Side-chain replacements in a minibinder against a mobilization protein

The target is a mobilization protein from Gammaproteobacteria, possibly a single domain of it.

Target sequence: MAKSIDDKIADFETKLKQLKEQKKLAENREKKKAKEKERKDETRRKILLGAMLLQRMKNDEQYNQNILAWLDKYLTENRDRKLFGLPELPVEPKQVQQEQSKDQDYFGSFNGSIG

Starting binder sequence: SPASDDAKVTIAFYIVQIMLDAVRENFPRLGGFVDSLDRQARGILRAAAAGASAKSSIAKLTDLFQRLVAQVDKEEKIEEAEDND

Backbone model:
Amino acid sequence: MAKSIDDKIADFETKLKQLKEQKKLAENREKKKAKEKERKDETRRKILLGAMLLQRMKNDEQYNQNILAWLDKYLTENRDRKLFGLPELPVEPKQVQQEQSKDQDYFGSFNGSIG
Amino acid sequence: SPASDDAKVTIAFYIVQIMLDAVRENFPRLGGFVDSLDRQARGILRAAAAGASAKSSIAKLTDLFQRLVAQVDKEEKIEEAEDND
């Protein structure tokens, strides 16, 4: 009977739609789980690197002086230097004289004497 | 110098703070433990500002952070065991 066959087709189409939605939900859950694990792995990488750095800072005062020297060279903006209590640098205008002409190289002349 | 020592302690303190925040976000069952370590780290920073040595302060922050690493490792092992059940 055409009505009975049409009813069966509609039932299968509904079931197919439901299965496709269930499959999509399961795939979305697996993507979320994979993303969560990736974030936890990244957190673990960060804390292991942090532990390594802190242990070095605890055990090696020369390393701490080196860190400060590197930070002092790296931070060129006074707003950033303030965050770490570093002294402010003078604002450098473009007209800084960069004279490379040396009529007398005081250090080089002294070096030639010693030779 | 005092400013140089303050900078060293600040660097160590913020290394700890960045990681406490990451652990709180990604390991929510450790939230109470993280909050306790945060209070301890802030106490260490206050003691440094009040005259405690930078060396002592950095050592305490490092030991605190090593406890964090150990607790995260334990939590990951527990979560792995739960997933296998």

All structures and outcomes described here are computed predictions, and none has been measured.

The first candidate carries K8T, in helix 1 of the binder, and its modelled interface is about as stable as that of the starting design. Lysine forms a salt bridge with target E61 and lies against N64 and L68, whereas the shorter threonine reaches only N64. The salt bridge therefore seems dispensable. The starting design remains the reference, the design on which each candidate is built and against which it is judged.

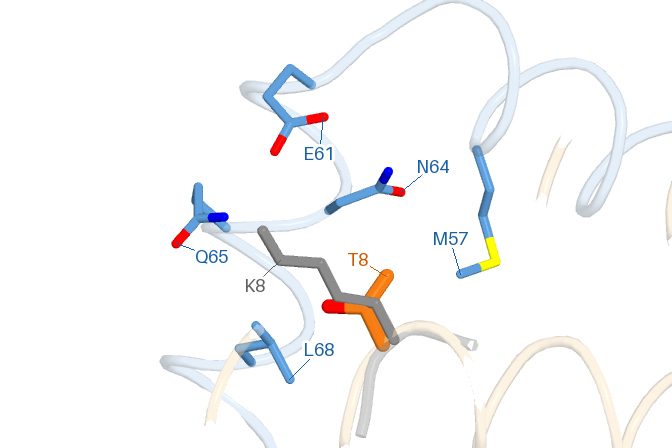
K8T near target E61, N64 and L68, with the old side chain in gray, the new one in orange and target residues in blue. Dashes in these pictures mark polar contacts in a single prediction; the text follows the consensus of the predictions, so the two can differ.

Candidate A12I, also in helix 1, shows a predicted loss of affinity. Alanine only grazes target L54 and M57, and with isoleucine the binder cannot be placed reliably. A nonpolar side chain suits these neighbours chemically, so a shortage of room is the likelier difficulty.

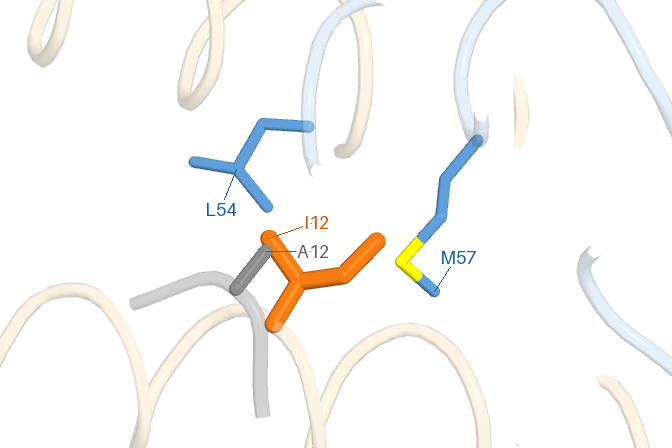
A12I beside target L54 and M57.

When F27D is introduced into a loop of the reference, binding is predicted to weaken. Phenylalanine rests against target K40 and T43, while the aspartate candidate has no dependable bound arrangement. A carboxylate might in principle pair with the lysine, but the result suggests that covering the nonpolar parts of these side chains is worth more.

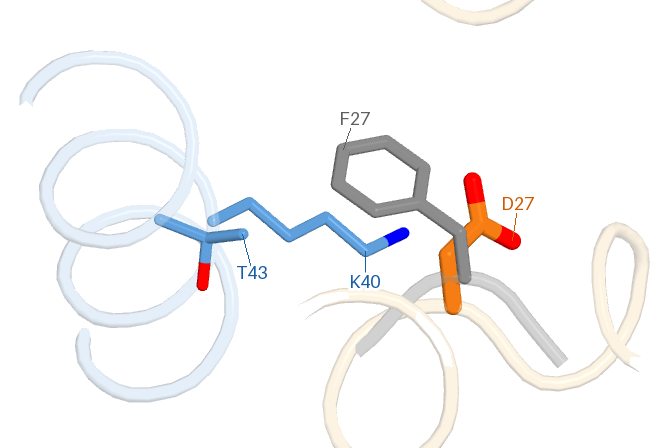
F27D overlaid on the pose of the reference, with target K40 and T43.

After A12V, the computed interface is about as stable as before. Valine makes fuller contact with target L54 and M57 than alanine does, but binder I58 loses its own contact with target M57. The gain and the loss may cancel, and alanine is retained.

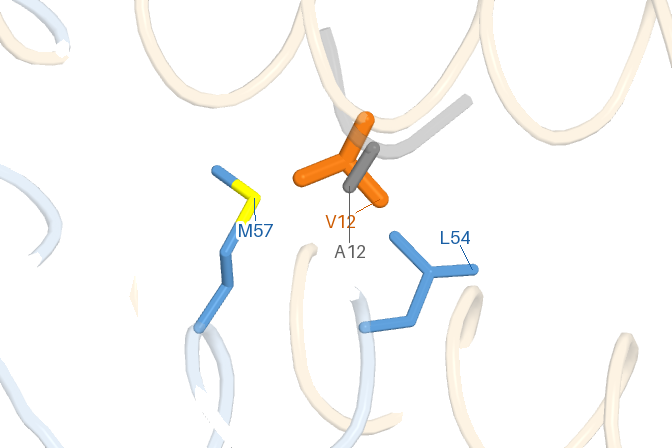
A12V with target L54 and M57.

Candidate I15T, in helix 1, is level with the reference in predicted affinity. Both isoleucine and threonine lie against target L54. Threonine shares isoleucine's branching at the beta carbon and still offers a methyl group, which may preserve enough of the fit despite the added hydroxyl. The reference is unchanged.

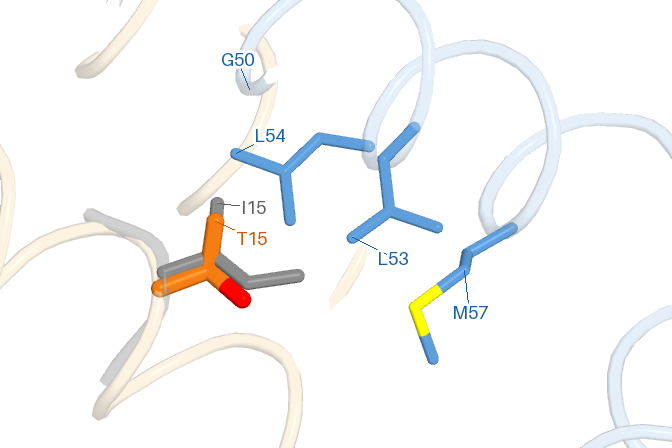
I15T among target G50, L53, L54 and M57.

With Q66I in helix 3, predicted binding is essentially unchanged. Glutamine hydrogen-bonds to target Q55, and isoleucine substitutes a van der Waals contact with the same residue. Either the two interactions are of similar value or this position contributes little, and glutamine stays.

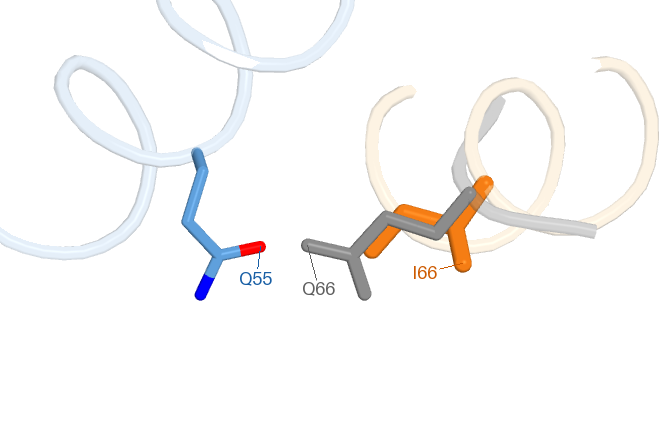
Q66I next to target Q55.

The modelled interface after T62Q, also in helix 3, is about as stable as that of the reference. Threonine hydrogen-bonds to the backbone of target L54 and fits against L54, Q55 and K58. Glutamine keeps these neighbours but gives up the bond. Elsewhere, binder Q66 loses its hydrogen bond to target Q55, and binder E76 no longer lies near the like charge of target D41. Relief of that repulsion may offset the lost bonds, or the retained packing may simply matter most. The replacement is not adopted.

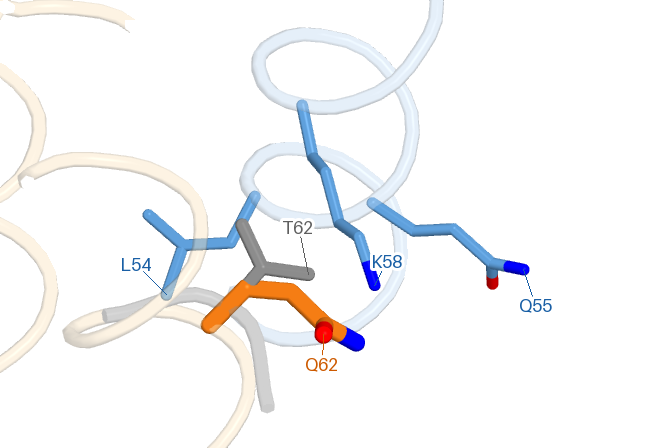
T62Q with target L54, Q55 and K58.

Candidate N26Q, at the end of helix 1, brings no clear change in predicted affinity. Asparagine touches target R39 and hydrogen-bonds to T43, while the longer glutamine touches both without the bond. Binder M19 also parts from target I47, binder F27 from target T43, and binder Q66 loses its bond to target Q55. The contacts do not explain why these losses cost so little. The reference stands.

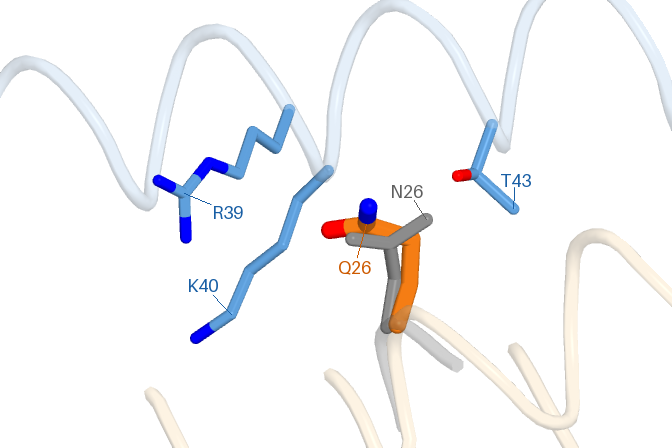
N26Q near target R39, K40 and T43.

Introducing I58D into helix 3 weakens predicted binding. Isoleucine lies across target M57 and K58, and no trustworthy complex emerges with aspartate. As at binder position 27, a nearby lysine is not enough to make an acid welcome. Probably the replacement removes hydrophobic contact and puts a charge where it would have to shed water.

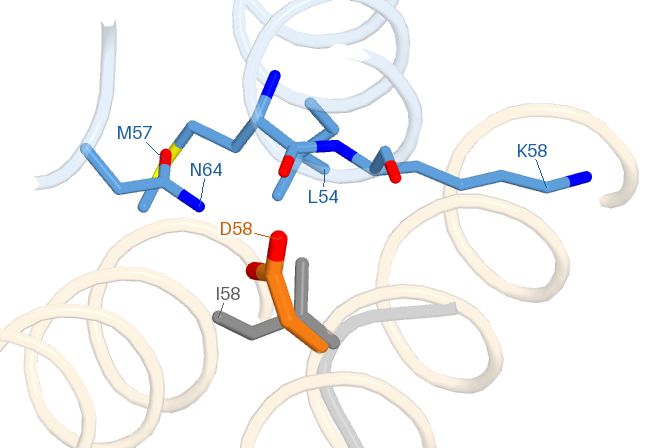
I58D overlaid on the pose of the reference, with target L54, M57, K58 and N64.

After I11W, in helix 1, the interface is predicted to be less stable. Isoleucine sits among target M57, I67 and L71, a distinctly nonpolar group. The placement of the tryptophan candidate is uncertain, so its contacts cannot be read, but the broad, rigid indole plausibly fails to fit a space that suits a compact aliphatic chain.

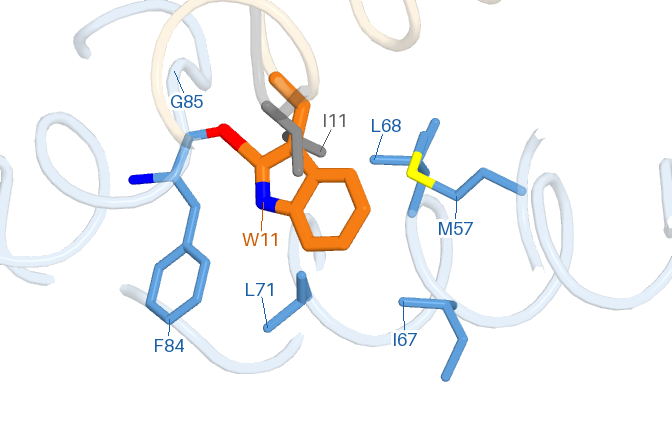
I11W among target M57, I67, L68, L71 and F84.

Candidate I11K shows a predicted loss of affinity and likewise lacks a well-defined bound position. Lysine is flexible and much slimmer than tryptophan, but it would bring a charged amine toward target M57, I67 and L71. Together, the two replacements suggest that this site selects for both shape and nonpolar character. Isoleucine is kept.

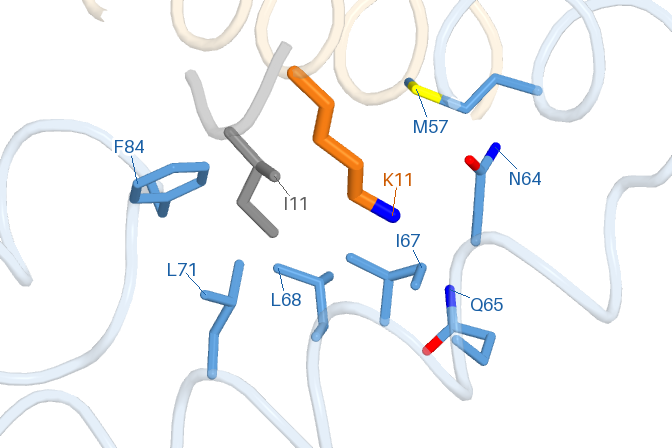
I11K with target M57, N64, I67, L68, L71 and F84.

When K8L is introduced into the reference, predicted binding improves. Leucine gives up the salt bridge with target E61 but holds on to both N64 and L68, whereas threonine kept only N64. Elsewhere, binder A7 gains a contact with target F84, and binder Q66 loses its hydrogen bond to target Q55. A reasonable inference is that a nonpolar chain long enough to reach target L68 seats this part of helix 1 better than a charged one. This candidate becomes the reference.

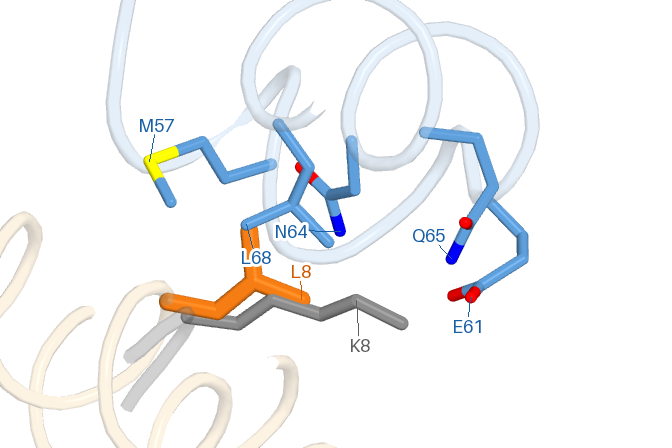
K8L near target M57, E61, N64 and L68.

The modelled interface after A12L is far less stable than that of the new reference. Alanine's light touch on target L54 and M57 gives way to a complex that cannot be positioned with any certainty. With valine tolerated and isoleucine unfavorable in the earlier background, the series points to a size limit near valine. Leucine is no larger than isoleucine, so its heavier penalty may reflect branching farther from the backbone, although the two were judged against different references.

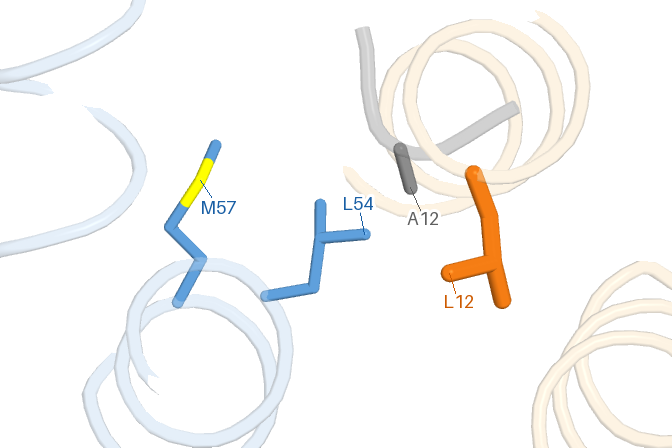
A12L beside target L54 and M57.

Candidate I15A loses predicted affinity. In the current reference, isoleucine lies against target G50 and L54, while alanine only brushes L53 and L54. A glycine leaves a shallow hollow on a helix surface, and a lone methyl group is probably too short to fill the space here. Since threonine was tolerated, adequate bulk appears more important than strict hydrophobicity. Isoleucine remains.

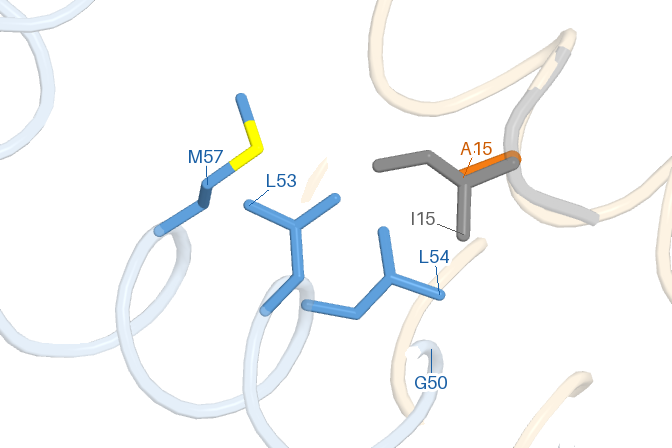
I15A among target G50, L53, L54 and M57.

With N26S introduced, binding is predicted to improve. Serine gives up asparagine's contact with target R39, keeps a hydrogen bond to T43 and also nestles against that threonine. Glutamine touched target T43 without bonding to it and brought no gain, so the advantage may lie in a short side chain that can bond and fit closely at once. N26S joins K8L in the reference.

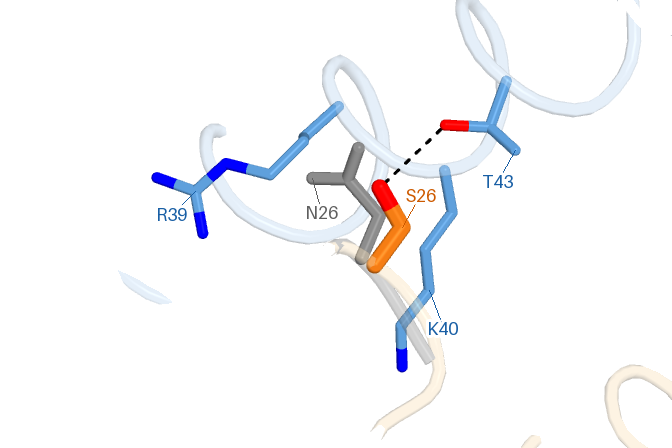
N26S with target R39, K40 and T43.

After S4E, early in helix 1, the computed interface is about as stable as before. Serine and glutamate both touch target L68, and the new carboxylate finds no charged partner. The position probably lies at the rim, where a charge can remain in water. Serine is retained.

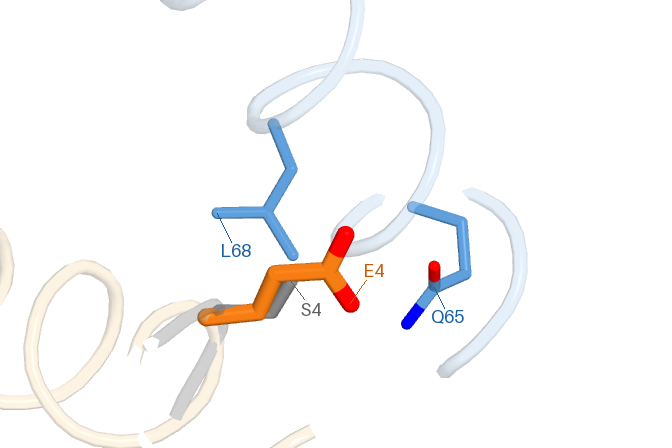
S4E near target Q65 and L68.

Candidate F65S, in helix 3, shows a predicted gain in affinity. Phenylalanine covers target I47, G50, A51 and L54, whereas serine only skims A51 and L54, so the local contacts alone do not account for the result. Other binder residues adjust, however. M19 leaves target K46 and gains G50 and A51, the backbone of binder A22 forms a hydrogen bond to target T43, and binder E76 is no longer close to target D41. Removing the ring may let helix 1 settle closer, with methionine taking over part of the vacated surface. The replacement is carried forward.

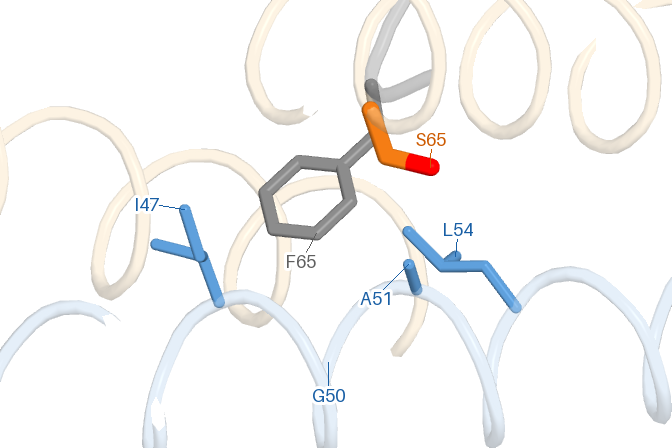
F65S with target I47, G50, A51 and L54.

The best design overall is K8L+N26S+F65S. It is predicted to bind far better than the starting design, and its interface is modelled with confidence.

Final binder sequence: SPASDDALVTIAFYIVQIMLDAVRESFPRLGGFVDSLDRQARGILRAAAAGASAKSSIAKLTDLSQRLVAQVDKEEKIEEAEDND

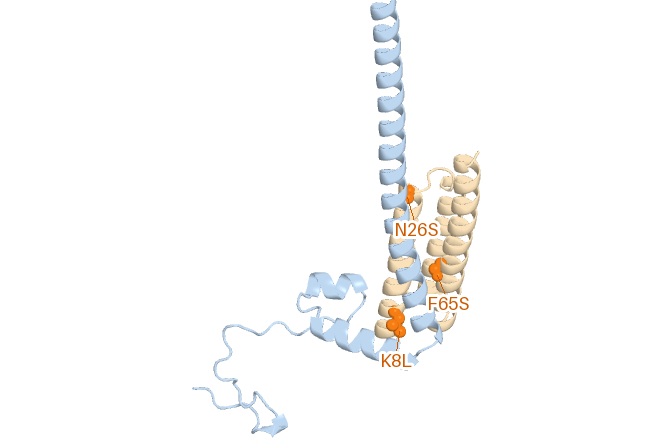
The whole final complex, with the target in pale blue, the binder in pale orange and the side chains of K8L+N26S+F65S as orange spheres.

The predictions favor a binder that lays medium-sized nonpolar side chains along the target's helices. On binder helix 1, L8 meets target M57, N64 and L68, I11 meets target M57 and F84, I15 covers target G50, L53 and L54, and M19 covers target I47, G50 and A51. Binder position 12 should stay as small as alanine or valine, while position 15 needs more bulk than alanine. On helix 3, the predictions favor isoleucine at position 58, against target M57 and K58, and serine over phenylalanine at position 65.

Around target K40 and T43, the favored combination is a short hydrogen-bonding residue at binder position 26 and phenylalanine at position 27. Binder D73 and E76 form salt bridges with target R44, and binder E79 with target K40, although no candidate tests their worth. Binder positions 4, 62 and 66 each tolerate the one alternative tried. The changes to avoid, according to the predictions, are lysine or tryptophan at position 11, leucine or isoleucine at position 12, and aspartate in place of the hydrophobic residues at positions 27 and 58, even with a target lysine close by.